Biochemist: An arginine juts from a strand of our target, the bacterial large ribosomal subunit protein bL21, putting a positive charge in the site of a 67-residue minibinder.

The target sequence is: MYAIIETGGKQYRVSPGDVVEVEKLPQEEGAPVTFDRVLLVADGEKVQVGNPFLPGVTVKGTLLGQIKGKKIIVFKYRAKTNYRRKKGHRQRLSRVRIESIEG

The starting binder is: ESELEKELEELEAQYDSLKRMLNAYERAEARGDIPPDNPGYLTKEDLEEAFRMMGRQIARAEEEAQQ

Co-folded model of the target and the binder:
Amino acid sequence: MYAIIETGGKQYRVSPGDVVEVEKLPQEEGAPVTFDRVLLVADGEKVQVGNPFLPGVTVKGTLLGQIKGKKIIVFKYRAKTNYRRKKGHRQRLSRVRIESIEG
Amino acid sequence: ESELEKELEELEAQYDSLKRMLNAYERAEARGDIPPDNPGYLTKEDLEEAFRMMGRQIARAEEEAQQ
């Protein structure tokens, strides 16, 4: 059983027991998190799909920590010159343990 | 039978919604807006699997409606 949720303008496939890294959420460590923008729930052979969100379906989780994601290197090709155009950027993410899909 | 027809209409609406999601994902992919490799991030394969599952549900329901 899994769900597809939308948060921070991005979509995630989640199942109970998963730890996911989503766009930064405002909660503190250990706080409960509820995702109410659920696009889809799959349970065995059946799929329920929202238009765009399933009413009455939520995903519950626990915020584990606020983190920085992988460094994203923005790479632009330049003519043959001294190579010094690496740019580092790290996403602000929240680690969330998925507890349940409810609804 | 009226119940089966309603189920088919709902499944077809859900199929259309899923098709729109896949099309939007493909457009983002073509633009180079591939999401970061974060744990749990949605993949195209996840959407394609859901699409196949929905297709099987519809085919099964259509078969039942025609008996």

How do they meet?

Structural biologist: The binder uses two helices and the loop between them, with its second helix meeting that arginine, target Arg13. All structures and outcomes here are computed predictions, untested by experiment.

Biochemist: Each variant mutates the parent sequence, meaning the best binder so far. What does D46E do?

Structural biologist: Binder Asp46 rests against target Arg13 and forms a salt bridge with it. The mutation is predicted to be severely damaging, leaving no reliable binding arrangement. Glutamate keeps the charge, so its extra length is the likely problem.

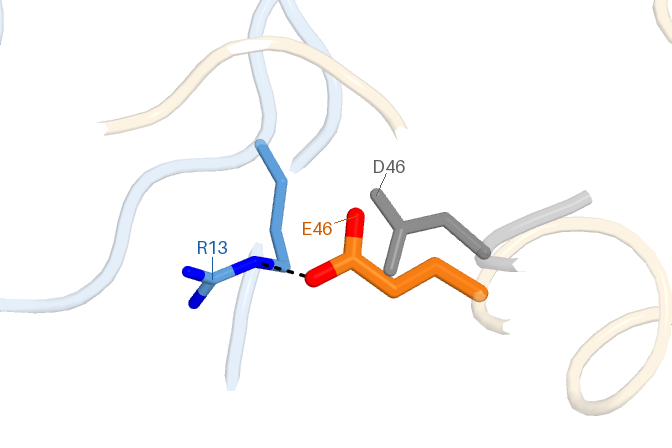
D46E beside target Arg13, with the old side chain in gray, the new one in orange and the target in blue. Dashes in these pictures mark polar contacts in a single prediction; only those that persist from model to model count as bonds in the text.

Biochemist: What about S17N with L47K?

Structural biologist: Binder Ser17, in the first helix, hydrogen-bonds to the backbone of target Gly50, while binder Leu47, in the second, grazes target Ile4. Together the mutations are predicted to be very damaging, and the binder cannot be placed with confidence. A disrupted hydrogen bond or a charge near a hydrophobic residue could be responsible.

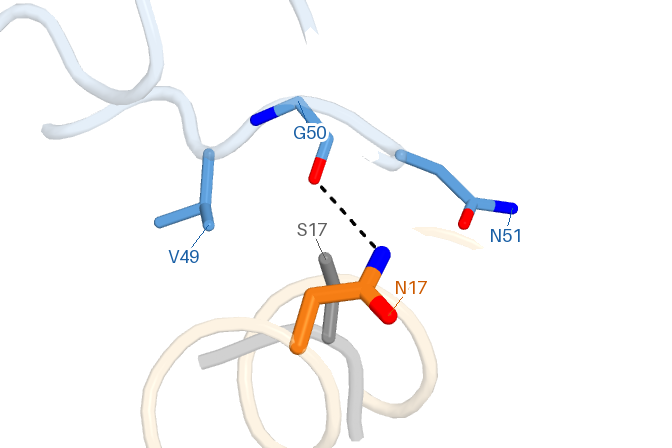
S17N with target Val49, Gly50 and Asn51.

Biochemist: And P36A with Y41D, in the loop?

Structural biologist: Binder Pro36 lies against target Gln91, and binder Tyr41 against target Lys10 and Tyr12. This pair is predicted to be tolerated, with little net change. The alanine makes no lasting contact, and the aspartate only brushes target Gln11, Tyr12 and Glu21. Binder Met53 gains contact with target Tyr2, which may offset those losses.

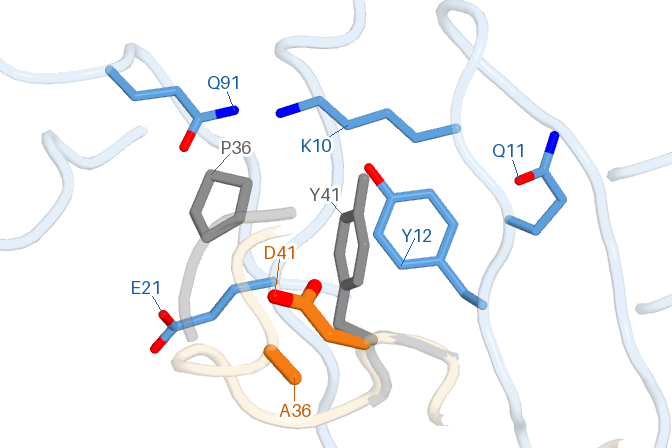
Y41D and P36A with target Lys10, Gln11, Tyr12, Glu21 and Gln91.

Biochemist: How does Q66A fare?

Structural biologist: Binder Gln66, near the end of the second helix, has no stable contact with the target. The predicted effect is neutral. Alanine makes none either, as expected away from the interface.

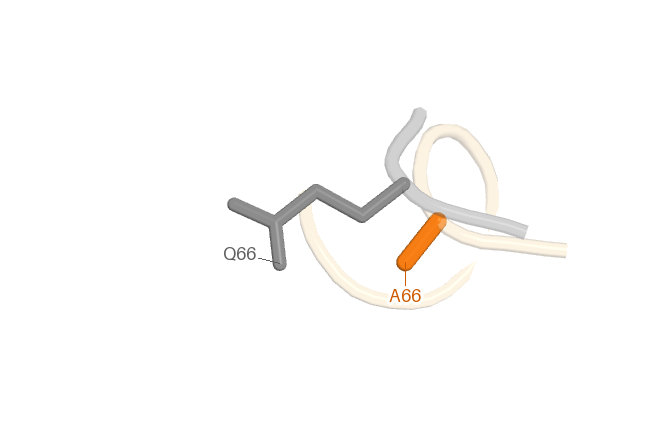
Q66A, with no target residue near enough to draw.

Biochemist: What happens with L42W?

Structural biologist: Leu42, in the binder's loop, nestles against target Ile4 and Gln11 and shares a backbone hydrogen bond with the latter. Tryptophan is predicted to be highly damaging. No dependable complex emerges, perhaps because the large ring cannot fit while the backbones stay paired.

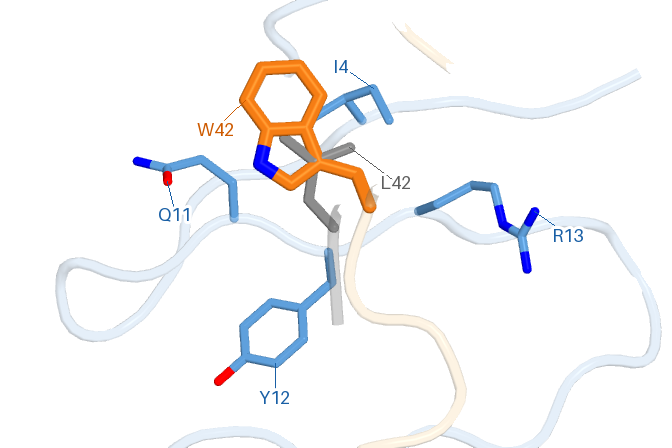
L42W with target Ile4, Gln11, Tyr12 and Arg13.

Biochemist: And R60N?

Structural biologist: Binder Arg60, in the second helix, just reaches target Glu45. Asparagine is predicted to be tolerated, without gain. The contact disappears, suggesting that these opposite charges contribute little.

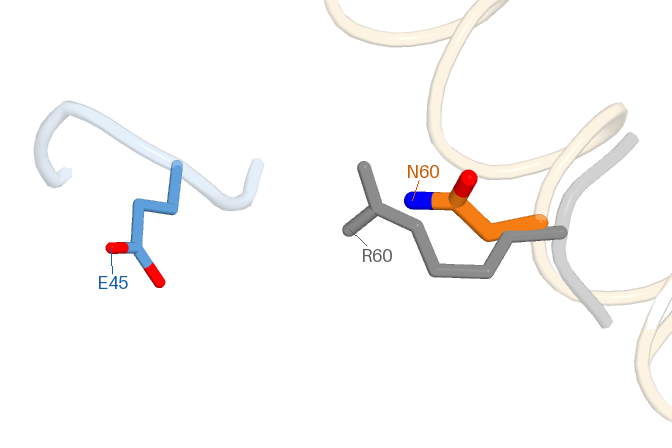
R60N near target Glu45.

Biochemist: What comes of D33E with N38R?

Structural biologist: Both lie in the binder's loop, where Asp33 has no persistent partner and Asn38 skims target Glu21, Gln91 and Leu93. The variant is predicted to be strongly advantageous and replaces the starting binder as the parent sequence. Binder Glu33 remains unengaged. Binder Arg38 lies along target Lys10, Tyr12, Glu21 and Leu93, hydrogen-bonds to Tyr12 and Gln91, and forms a salt bridge with Glu23. Arginine's long stem and charged tip probably outweigh the nearby like charge of target Lys10, although neither mutation is examined alone.

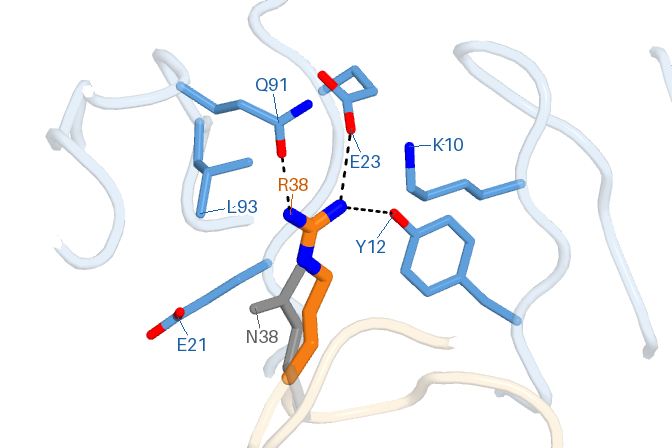
N38R among target Lys10, Tyr12, Glu21, Glu23, Gln91 and Leu93.

Biochemist: On that parent sequence, what does Q57Y do?

Structural biologist: Binder Gln57, in the second helix, leans on target Lys46 and Val47 and hydrogen-bonds to the valine's backbone. The prediction is that tyrosine is very damaging. It holds no steady contact, and binder Met53 loses its packing against target Ala42. The rigid ring may be a poor fit here.

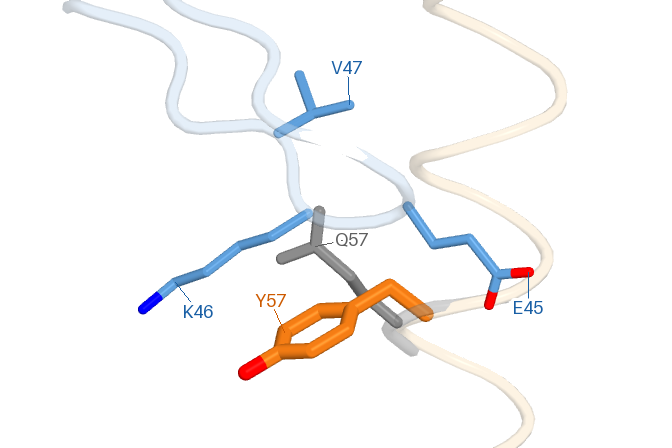
Q57Y with target Glu45, Lys46 and Val47.

Biochemist: How about Q14S with E49S?

Structural biologist: Binder Gln14, in the first helix, touches target Val49 and hydrogen-bonds to its backbone. Binder Glu49, in the second, only grazes target Tyr2. This variant is predicted to be damaging. Binder Ser14 keeps the packing but loses the hydrogen bond, and binder Ser49 has no regular partner. Serine may be too short to reach that backbone, though either mutation could contribute.

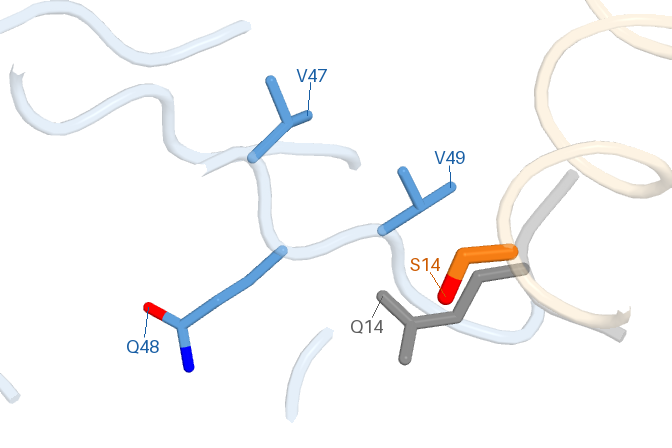
Q14S with target Val47, Gln48 and Val49.

Biochemist: And Q57M?

Structural biologist: This replaces the same glutamine that contacts target Lys46 and bonds to the Val47 backbone. Methionine is predicted to be advantageous, and it joins the parent sequence. It packs against both target residues without the hydrogen bond. Taken with the tyrosine result, that suggests a preference for a flexible, nonpolar side chain that can mold to the valine and the lysine's hydrocarbon stem.

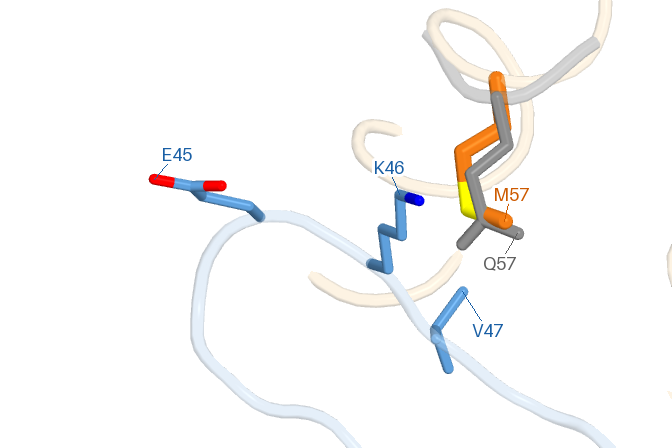
Q57M with target Glu45, Lys46 and Val47.

Biochemist: What about L18M with D37N?

Structural biologist: Binder Leu18, in the first helix, sits against target Val49, and Asp37 in the binder's loop forms a salt bridge with target Lys70. The combination is predicted to be severely damaging. The new methionine reaches target Leu40 as well as Val49, but the salt bridge goes, and binder Met53 loses touch with target Ala42 and Gly44. This variant alone cannot apportion the blame.

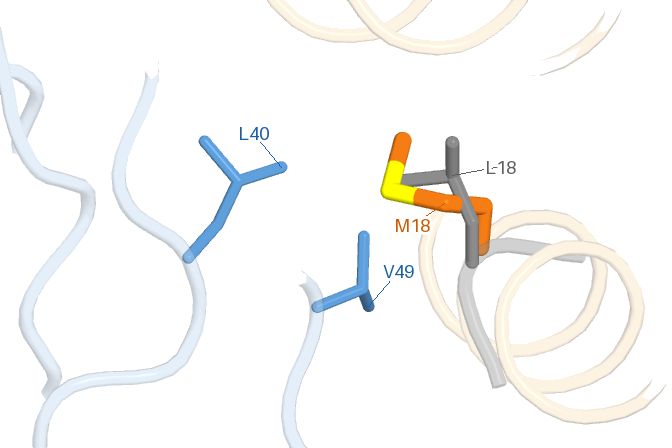
L18M with target Leu40 and Val49.

Biochemist: What does F51M change?

Structural biologist: Binder Phe51, in the second helix, makes no sustained target contact. The swap is predicted to be tolerated, leaving the parent sequence as it is. Methionine is equally unengaged, and binder Met53 loses contact with target Gly44 at little apparent cost.

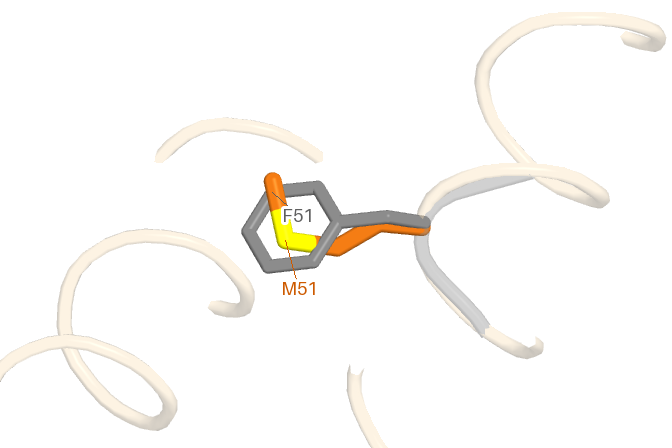
F51M, with no target residue close enough to show.

Biochemist: And D37N by itself?

Structural biologist: Binder Asp37 pairs with target Lys70, as before. Alone, the mutation is predicted to be neutral and is not carried forward. Asparagine loses the contact, so that salt bridge looks dispensable. The earlier damage therefore points to L18M, alone or in combination, perhaps through a shift in how the helices sit.

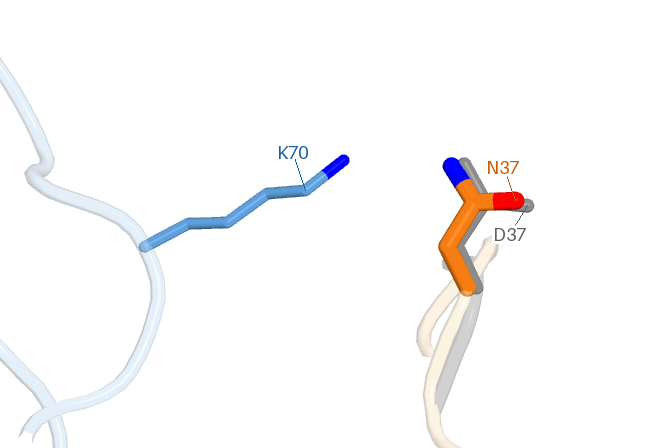
D37N near target Lys70.

Biochemist: How does Y41Q with R56L turn out?

Structural biologist: Binder Tyr41 rests on target Lys10 and Tyr12, while binder Arg56, in the second helix, brushes target Gly44. The pair is predicted to be highly damaging. The glutamine trades that packing for a hydrogen bond to the backbone of target Gln11, and the leucine has no stable partner. Binder Arg38 also parts from target Lys10, and binder Met53 from target Gly44. Loosened loop packing is a plausible cause, but R56L may share responsibility.

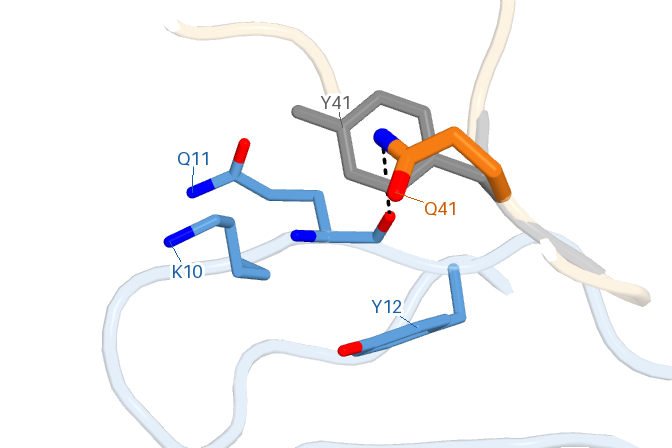
Y41Q with target Lys10, Gln11 and Tyr12.

Biochemist: What about Y41M?

Structural biologist: It removes the aromatic ring lying against target Lys10 and Tyr12, and the predicted effect is damaging. Methionine still touches both, but binder Arg38 no longer packs against target Lys10. The tyrosine may help position its neighbors.

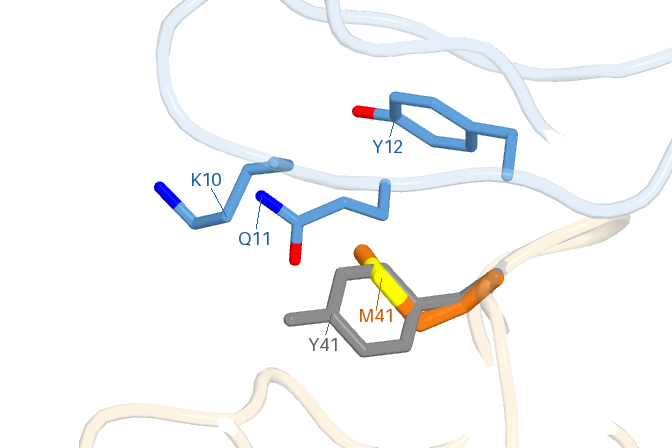
Y41M with target Lys10, Gln11 and Tyr12.

Biochemist: And Y41F?

Structural biologist: Here the ring facing target Lys10 and Tyr12 loses only its hydroxyl. That too is predicted to be damaging. Phenylalanine keeps those contacts, and binder Glu49 gains a salt bridge with target Arg13, but binder Pro35 and Arg38 both lose their packing against target Lys10. Tyrosine may matter chiefly in organizing the loop around binder Arg38, which would explain why the variant containing Y41D is tolerated before that arginine is present.

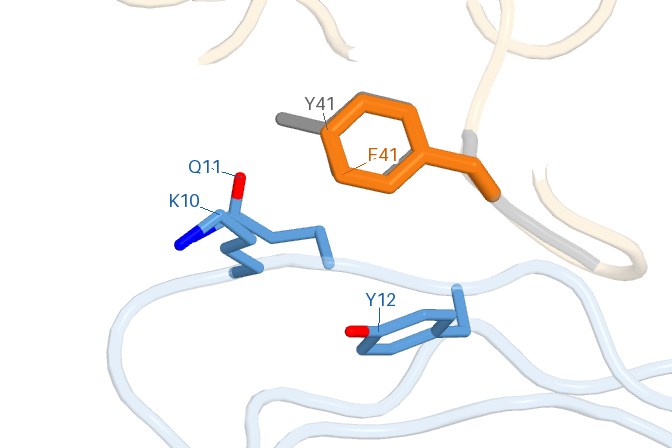
Y41F with target Lys10, Gln11 and Tyr12.

Biochemist: What happens with P35D?

Structural biologist: Pro35, in the binder's loop, lies against target Lys10. Aspartate is predicted to be advantageous and enters the parent sequence. It merely grazes target Gln91, and binder Arg38 loses its packing against target Tyr12 while keeping the hydrogen bond. These contacts do not explain the gain, though a negative charge near target Lys10 might help.

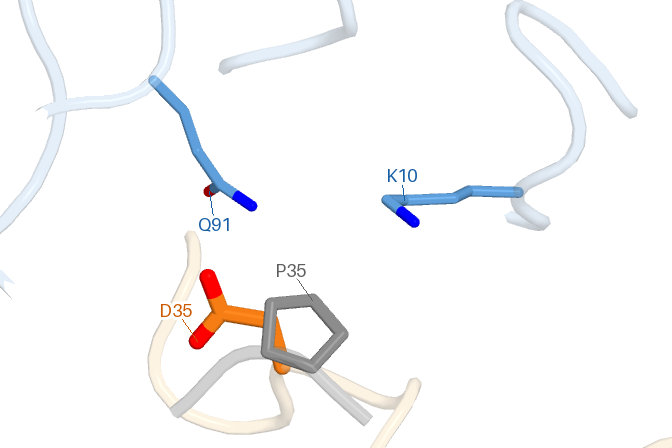
P35D with target Lys10 and Gln91.

Biochemist: What does D46E do in this parent sequence?

Structural biologist: Binder Asp46 still has its packing and salt bridge with target Arg13. The mutation is predicted to be damaging, though less so than in the starting binder. Glutamate preserves both interactions, binder Asp35 gains a salt bridge with target Lys10, and binder Arg38 and Leu42 gain packing against target Tyr12. Binder Met53 loses target Gly44. The contacts offer no clear explanation, but both results suggest that the shorter acid fits better.

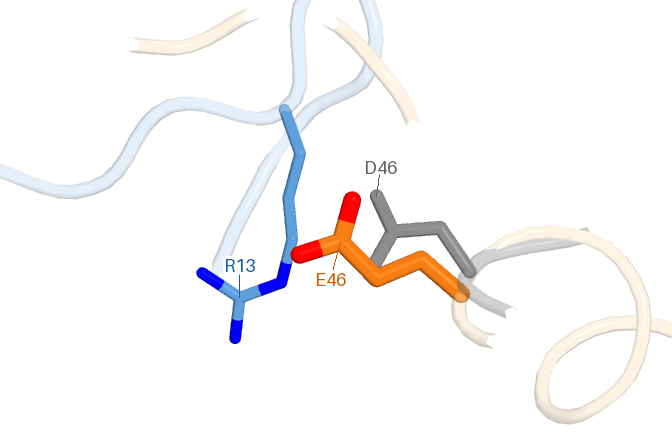
D46E beside target Arg13.

Biochemist: Which design is best overall?

Structural biologist: The one carrying D33E, P35D, N38R and Q57M. Together they are predicted to be strongly advantageous over the start, with a confidently modelled interface.

Its sequence is: ESELEKELEELEAQYDSLKRMLNAYERAEARGEIDPDRPGYLTKEDLEEAFRMMGRMIARAEEEAQQ

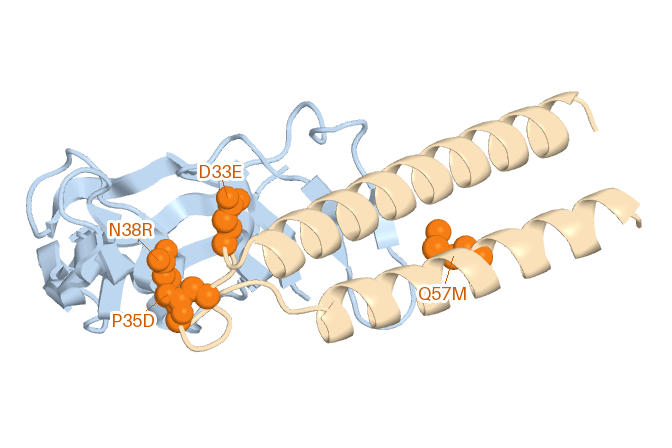
The whole final complex, with the target in pale blue, the binder in pale orange and side chains that differ from the start as orange spheres.

Biochemist: So what does this target want from a binder?

Structural biologist: The predictions favor a loop whose Pro39, Gly40 and Leu42 pair their backbones with target Glu21, Arg13 and Gln11, respectively. In that loop they favor arginine at 38, reaching target Glu23, Tyr12 and Gln91, supported by tyrosine at 41, with aspartate at 35 and leucine at 42.

In the binder's first helix, the favored design keeps polar Gln14, Ser17 and Arg20 for hydrogen bonds to target Val49, Gly50 and Asn51, and hydrophobic Leu18 and Met21 against target Val49 and Leu39. Its second helix offers a short acid at 46 to target Arg13, and flexible methionines at 53, 54 and 57 around target Val47.

The predictions argue against tryptophan at binder position 42, tyrosine at 57, glutamate at 46, and replacing the binder's Tyr41 once Arg38 is present. Mutations at 14, 17 and 18 also look risky, though that evidence comes from paired changes. Above all, they favor side chains of fitting length and shape, since keeping a charge or a ring is not always enough.